Nanobody design against a Devosiaceae YwqK family antitoxin

The starting design is a 116-residue nanobody that lies across the strands of its target, a YwqK family toxin-antitoxin system antitoxin from Devosiaceae, using its framework and all three CDRs. All structures and binding effects here come from prediction, not laboratory measurement.

Target sequence: MKPDISGAPDGPFRQVFANGVTAAEGEVCGGRKTGHWRHYFKDGSLQAEGEYRDDAPDGPWIWNRADGGRLQEGTFVEGKQSGLWRRWHAGGALMDEGLYEAGRRVGVWRSFGPGGEPRAEKRYRASPQE

Starting nanobody: EVQLVESGGGQVETGGSLRLSCQASGSTDDIQFMAWFRQRPGKEREFVATIYVDDGAVTYGSSVKGRFTISRDNAKSTVYLQMNSLKPEDTAVYYCYAWSKMRISWGQGTQVTVSS

Co-folded model of the target and the binder:
Amino acid sequence: MKPDISGAPDGPFRQVFANGVTAAEGEVCGGRKTGHWRHYFKDGSLQAEGEYRDDAPDGPWIWNRADGGRLQEGTFVEGKQSGLWRRWHAGGALMDEGLYEAGRRVGVWRSFGPGGEPRAEKRYRASPQE
Amino acid sequence: EVQLVESGGGQVETGGSLRLSCQASGSTDDIQFMAWFRQRPGKEREFVATIYVDDGAVTYGSSVKGRFTISRDNAKSTVYLQMNSLKPEDTAVYYCYAWSKMRISWGQGTQVTVSS
């Protein structure tokens, strides 16, 4: 869930959970998220991290599970998923991967079970603009 | 820890080309992906391109797609940005970026100036 920064002054921003642990931190400019941002679980471990530009994710982002394993990673371009995206199961095996263009899946997507066993392969249309 | 040093910036005319380099040193075996960002005068820093170390997958920002190419020399832990068909709006400080085991490293930046 996004932090509510609509009334925040320019500069460093920090939101906390009820227990006082940092929930989110980053930079605000003009009431919008900018620069580097980190999101945390209630135990203080890193949940997500990446860059914002004008309140939209812009560049690479990562998400972690509460146990510290990687959950998901990929790149945003102008707030939309683009390029290679991957997700992992709780045990660390790859769950799926494939390409996005402008927030839509394209090309071949492969999925795998928690033991790494192949499960499915699905082909999405090439770029809608082709 | 990873240290990043950019080079290859300079001044070039509209329509020209430049090639930026970024040399990574330190704990380079832990790098998962590298990227370029830029900051144009008076603007926020913006994403330019990324490349994954493992499979070479690349992603480009919309304003540079088709004109810029990111590439990598695995043996030297070096990433490049080939910038073709340069425009005055490409004038910026270009920053190298590396993601290494939950740590982000930034270079100091290299200036690119595109004159009309």
């Amino acid at each position: 869930m996004k932090p509510d920064i609509s009334g925040a002054p320019d500069g460093p921003f920090r939101q906390v959970f009820a227990n006082g642990v940092t929930a989110a931190e980053g930079e605000v400019c003009g009431g919008r998220k900018t620069g580097h941002w980190r999101h945390y679980f209630k135990d203080g471990s890193l949940q997500a991290e990446g860059e914002y530009r004008d309140d939209a994710p812009d560049g690479p982002w990562i998400w972690n599970r509460a146990d510290g394993g990687r959950l998901q990673e990929g790149t945003f371009v102008e707030g939309k998923q683009s390029g290679l995206w991957r997700r992992w199961h709780a045990g660390g095996a790859l769950m799926d991967e494939g390409l996005y263009e402008a927030g839509r899946r394209v090309g071949v997507w492969r999925s795998f079970g928690p033991g790494g066993e192949p499960r499915a392969e699905k082909r999405y249309r090439a770029s809608p603009q082709e | 820890e990873v240290q990043l040093v950019e080079s290859g910036g300079g001044q070039v005319e509209t329509g020209g080309s430049l090639r930026l380099s970024c040399q990574a040193s330190g704990s380079t075996d832990d790098i998962q992906f590298m990227a370029w960002f830029r900051q144009r005068p008076g603007k926020e820093r913006e994403f330019v391109a990324t490349i994954y170390v493992d499979d070479g997958a690349v992603t480009y920002g919309s304003s540079v797609k088709g004109r810029f190419t990111i590439s990598r020399d695995n043996a030297k832990s070096t990433v490049y940005l080939q910038m073709n068909s340069l425009k005055p709006e490409d004038t910026a400080v270009y920053y190298c970026y590396a993601w290494s085991k939950m740590r982000i490293s930034w270079g100091q930046g290299t200036q690119v100036t595109v004159s009309s």

Numbering runs sequentially along each chain, with no antibody scheme. Residues belong to the binder unless marked as the target's. F33, F37, F47 and Y97 gather around target P60, while W99 covers target E49 and I62. R45 and D55 form salt bridges with target E51 and R86, respectively. Each mutant is built on the incumbent, the best design so far, and compared with it.

Mutant 1. With Y to F at position 52, the nanobody is predicted to bind far more weakly. This CDR2 tyrosine only grazes target E73, G74, L84 and R86, yet without its hydroxyl the complex cannot be placed reliably. Such light contacts do not explain the loss.

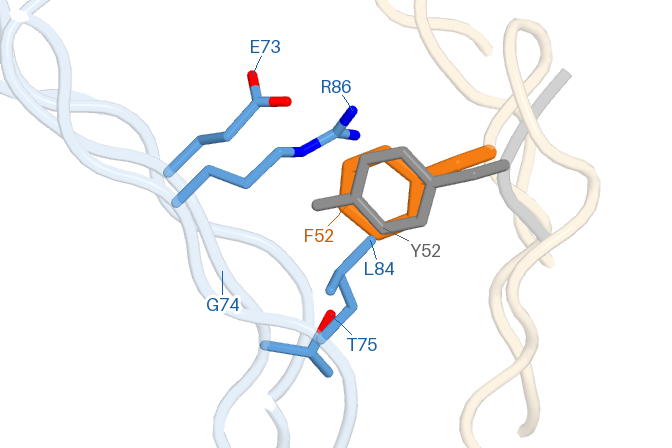
Y to F at position 52 near target E73, L84 and R86, with the old side chain gray, the new one orange and target residues blue. The close-ups each come from a single predicted structure, whose polar contacts are dashed; the description keeps to bonds found in a majority of the models.

Mutant 2. Combining Y to F at position 52, D to S at position 54 and A to S at position 57 is strongly unfavorable for predicted binding. A57 had rested against target L84, D54 had no steady partner, and the pose is now uncertain. The position 52 change is damaging alone, so the serines cannot be judged.

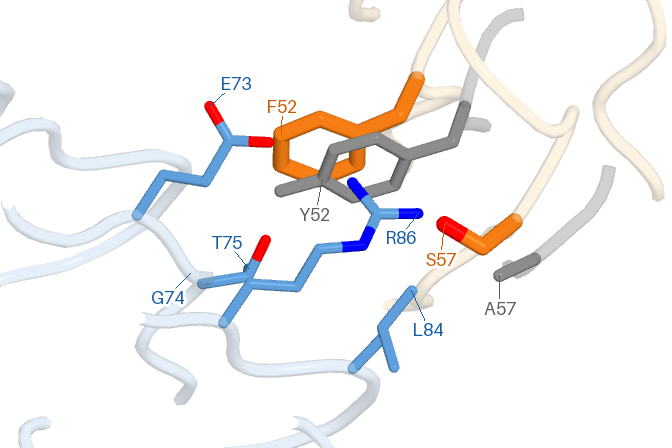
Y to F at position 52 and A to S at position 57, with target E73, L84 and R86.

Mutant 3. When T to Y at position 59 is introduced, predicted binding is greatly weakened. The CDR2 threonine fits against target T75, S82 and G83. No dependable pose emerges with tyrosine, whose ring may be too bulky here.

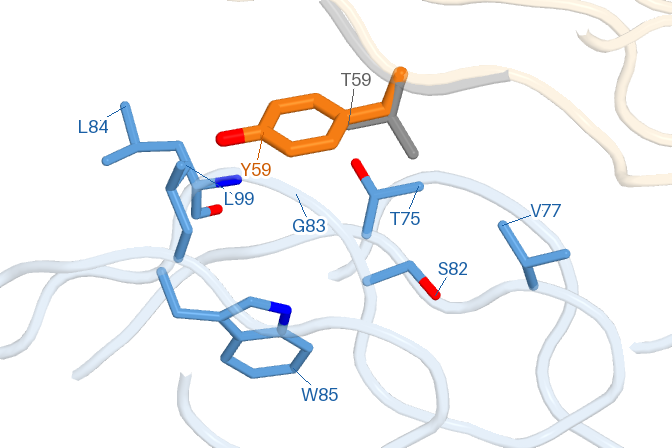
T to Y at position 59, laid onto the earlier design's pose, with target T75, S82 and G83.

Mutant 4. The mutant with W to L at position 99 is predicted to bind more strongly and becomes the incumbent. In CDR3, leucine keeps the contact with target E49 and trades target I62 for P60. Q32 gains a hydrogen bond to target E73, F33 reaches the same residue, and Y52 meets target L84. The smaller side chain probably lets neighboring loops settle closer.

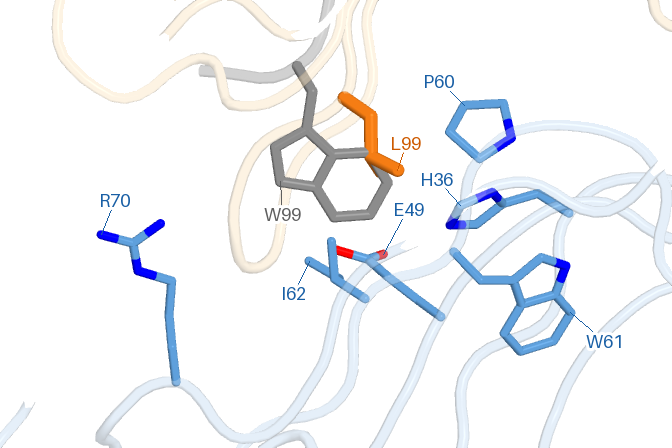
W to L at position 99, with target E49, P60 and I62.

Mutant 5. Y to F at position 52 is strongly unfavorable for predicted binding in this background. The tyrosine now hydrogen-bonds to the backbone of target E73 and L84, which phenylalanine cannot do. Q32 and F33 also lose target E73, suggesting that the hydroxyl helps position this side of the interface.

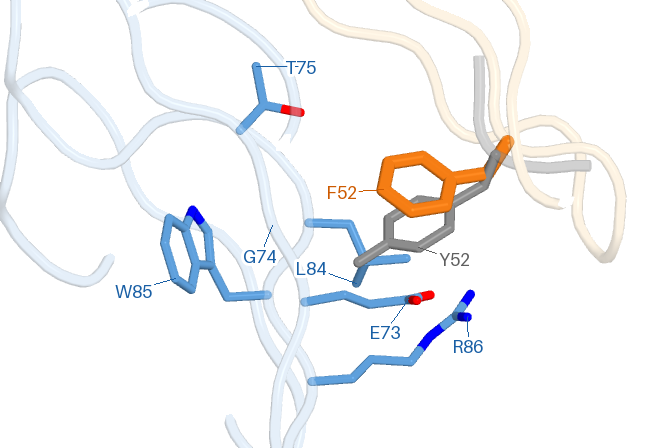
Y to F at position 52, with target E73, G74, L84 and R86.

Mutant 6. Introducing D to L at position 55 leaves predicted binding essentially unchanged, and the incumbent stays. The CDR2 salt bridge to target R86 disappears, and leucine only brushes the surface. Neighboring D54 takes over the bridge, which may compensate.

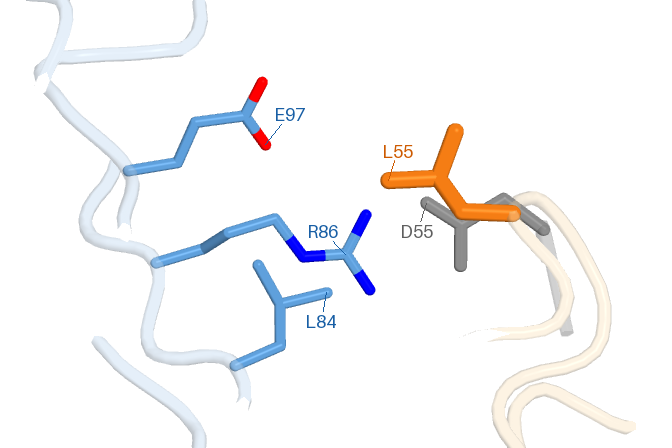
D to L at position 55, with target L84, R86 and E97.

Mutant 7. The mutant carrying F to Y at position 33, T to A at position 50 and S to G at position 100 is expected to bind far more weakly. F33 had covered target P60, I62, E73 and G74, T50 touched target T75, and S100 made little contact. With no reliable pose and three simultaneous changes, the cause is unresolved.

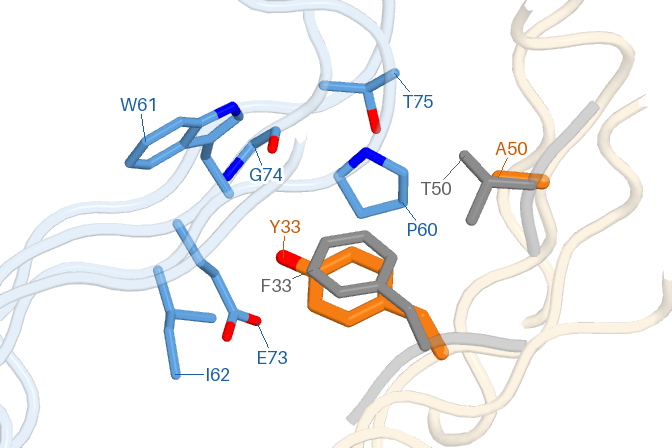
F to Y at position 33 and T to A at position 50, with target P60, I62 and T75.

Mutant 8. D to S at position 54 is strongly unfavorable for modelled binding. The aspartate only skims target R70 and R86, and serine likewise skims the latter. Elsewhere, Q32 and Y97 lose hydrogen bonds to target E73 and E51, and L99 leaves target E49. The local contacts do not account for so large an effect.

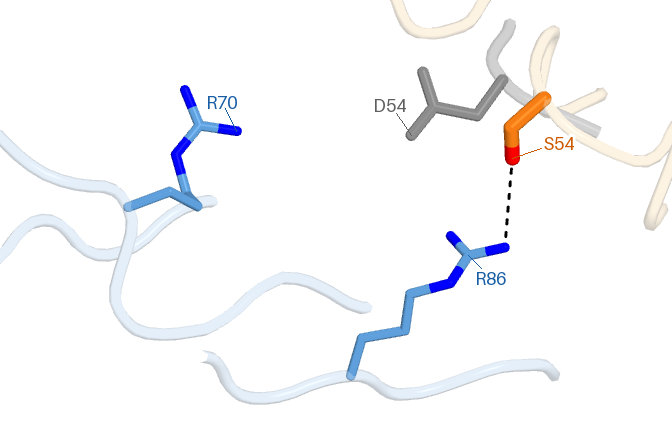
D to S at position 54, with target R70 and R86.

Mutant 9. When Y to N at position 97 enters the incumbent, computed binding is about the same, and the change is not kept. Asparagine gives up the hydrogen bond to target E51 and the contact with target P60. New links from Q32 and K101 to target R70, and from D54 to target R86, may offset this.

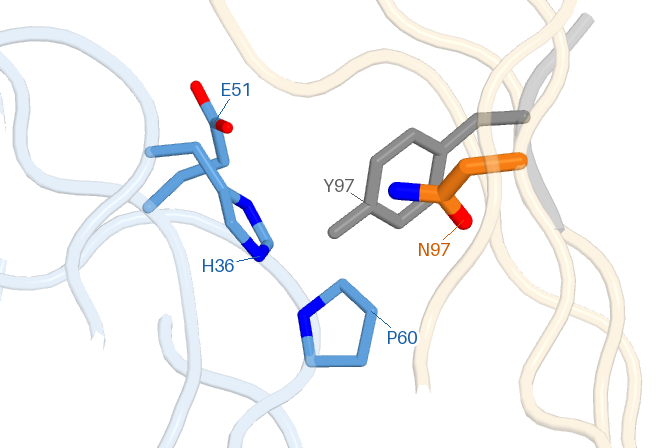
Y to N at position 97, with target H36, E51 and P60.

Mutant 10. With F to V at position 33, the design is predicted to bind much more weakly. The CDR1 ring spans target P60, I62, E73 and G74, whereas valine reaches only the proline. Being hydrophobic is apparently not enough without the ring's breadth.

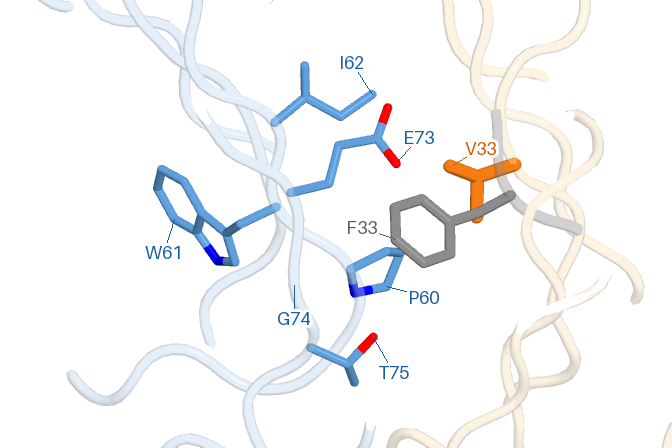
F to V at position 33, with target P60, I62, E73 and G74.

Mutant 11. T to L at position 59 is highly unfavorable for predicted binding. Threonine sits against target T75 and S82, but the leucine mutant has no trustworthy placement. As with tyrosine, a larger, more hydrophobic side chain seems ill suited to these small polar neighbors.

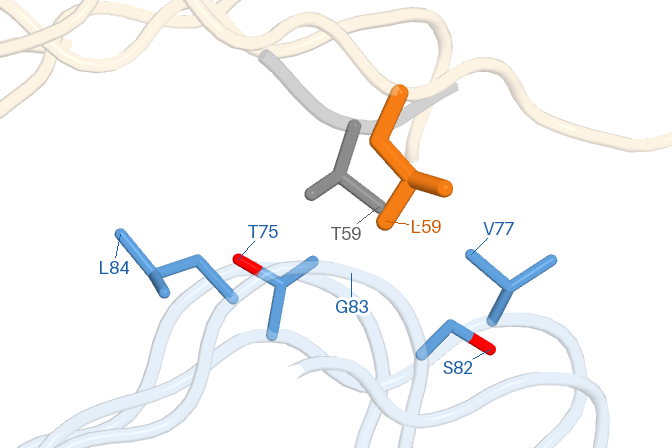
T to L at position 59, with target T75, S82 and G83.

Mutant 12. When T to N at position 59, Y to N at position 97 and L to I at position 99 are introduced together, predicted binding is weakened. N59 keeps threonine's contacts and adds hydrogen bonds to target S82. N97 has no steady partner, and I99 trades target E49 for I62. The position 97 change is neutral alone, but the loss cannot be assigned to any one change.

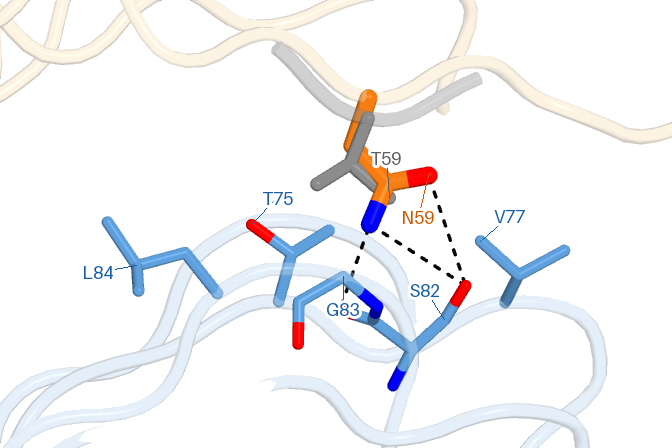
T to N at position 59, with target T75, V77 and S82.

Mutant 13. The mutant with Q to R at position 32, D to S at position 54 and I to V at position 104 is predicted to bind more strongly and becomes the incumbent. In CDR1, R32 turns a hydrogen bond with target E73 into a salt bridge, despite lying near positively charged target R70. S54 hardly meets target R86, and V104 retains target H36. The bridge is a plausible contributor, though not isolated. Serine 54 is harmful alone, so context evidently matters.

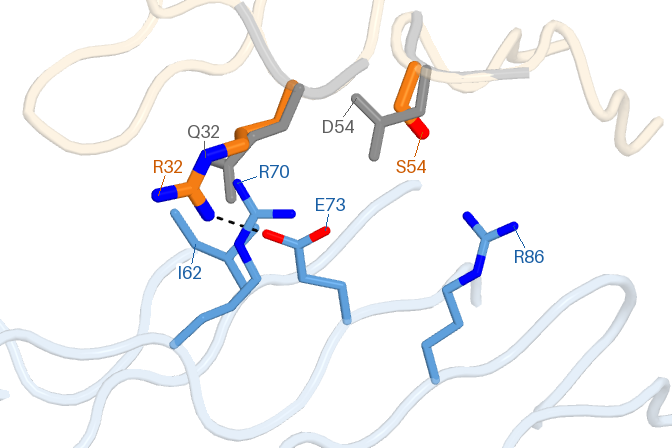
Q to R at position 32 and D to S at position 54, with target R70, E73 and R86.

Mutant 14. D to S at position 55 is favorable for predicted binding and is carried forward. The salt bridge with target R86 goes, but S54 now hydrogen-bonds to that arginine and Y52 lies against it. Since leucine was also tolerated, the charge at 55 looks dispensable, and serine may let its neighbors engage.

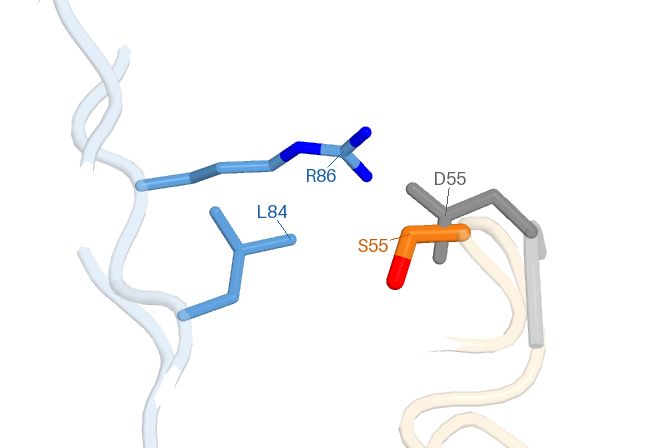
D to S at position 55, with target L84 and R86.

Mutant 15. Introducing M to R at position 102 leaves expected binding about level, so the incumbent stands. The CDR3 methionine touches target L46 and bonds through its backbone to target E49. Arginine only grazes both, forming no salt bridge. A new contact between L99 and target W61 may help balance the loss.

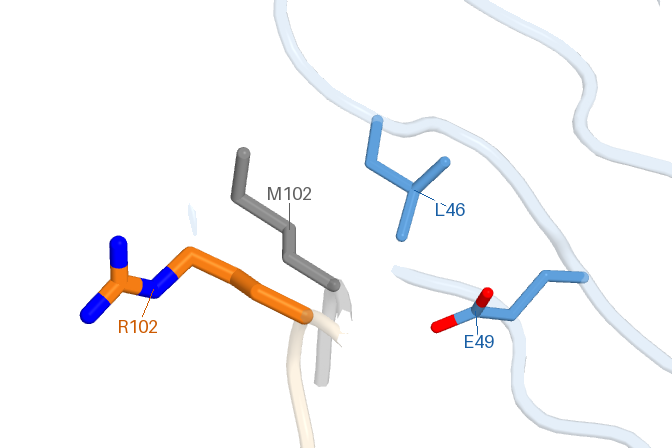
M to R at position 102, with target L46 and E49.

Mutant 16. With K to R at position 101, the design is predicted to bind no differently, and lysine stays. Both long, positive side chains lie against target N64 and hydrogen-bond to the backbone of target G68, so they appear interchangeable.

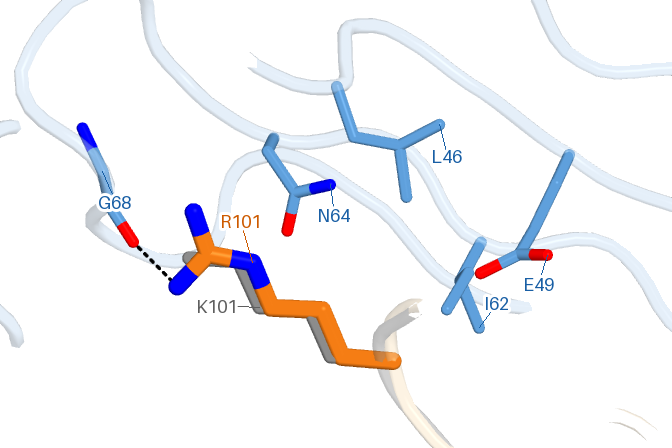
K to R at position 101, with target N64 and G68.

Mutant 17. V to L at position 104 is unfavorable for computed binding. Both residues contact target H36, but F33 loses target E73 and G74, and Y52 moves its hydrogen bond from target E73 to G74. Leucine's shape may nudge the whole nanobody away from the fit that valine allows.

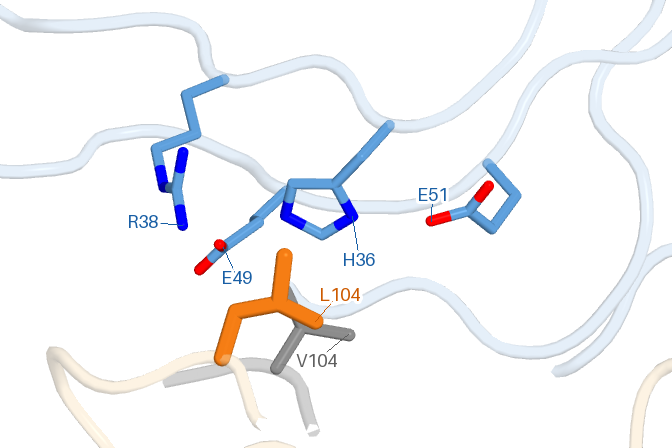
V to L at position 104, with target H36, R38 and E49.

Mutant 18. When Y to F at position 52 is introduced into this incumbent, predicted binding is weakened. Phenylalanine touches target E73, G74 and L84, but loses the hydrogen bond to target E73 and the contact with target R86. The hydroxyl again appears to matter.

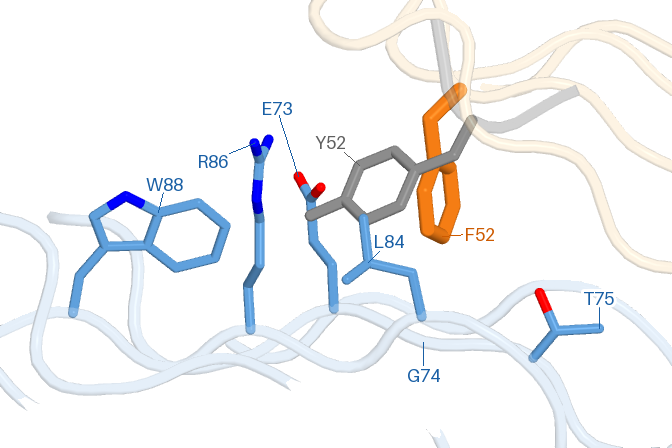
Y to F at position 52, with target E73, L84 and R86.

The best design overall is mutant 14. It carries R32, S54, S55, L99 and V104, has a confidently modelled interface, and is predicted to bind far better than the start.

Final nanobody: EVQLVESGGGQVETGGSLRLSCQASGSTDDIRFMAWFRQRPGKEREFVATIYVSSGAVTYGSSVKGRFTISRDNAKSTVYLQMNSLKPEDTAVYYCYALSKMRVSWGQGTQVTVSS

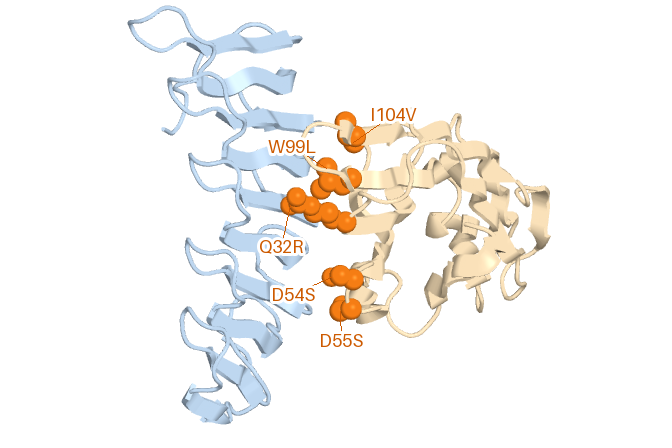
The final complex, with the target pale blue, the binder pale orange and side chains that differ from the start as orange spheres.

Against this target, the predictions favor a broad phenylalanine at 33 over target P60 and I62, a tyrosine at 52 whose hydroxyl can reach target E73, and a compact threonine at 59 beside target T75 and S82. Leucine is preferred to tryptophan at 99, and serine to aspartate at 55 near target R86. R32, paired with target E73, is supported only together with S54 and V104. Framework F37, E44, E46, F47 and W106 also carry contacts, though none was varied, while positions 97, 101 and 102 tolerate the single changes tried.

The predictions argue against removing the hydroxyl at 52, shrinking 33, placing bulky hydrophobic residues at 59, using leucine at 104, or introducing serine at 54 on its own.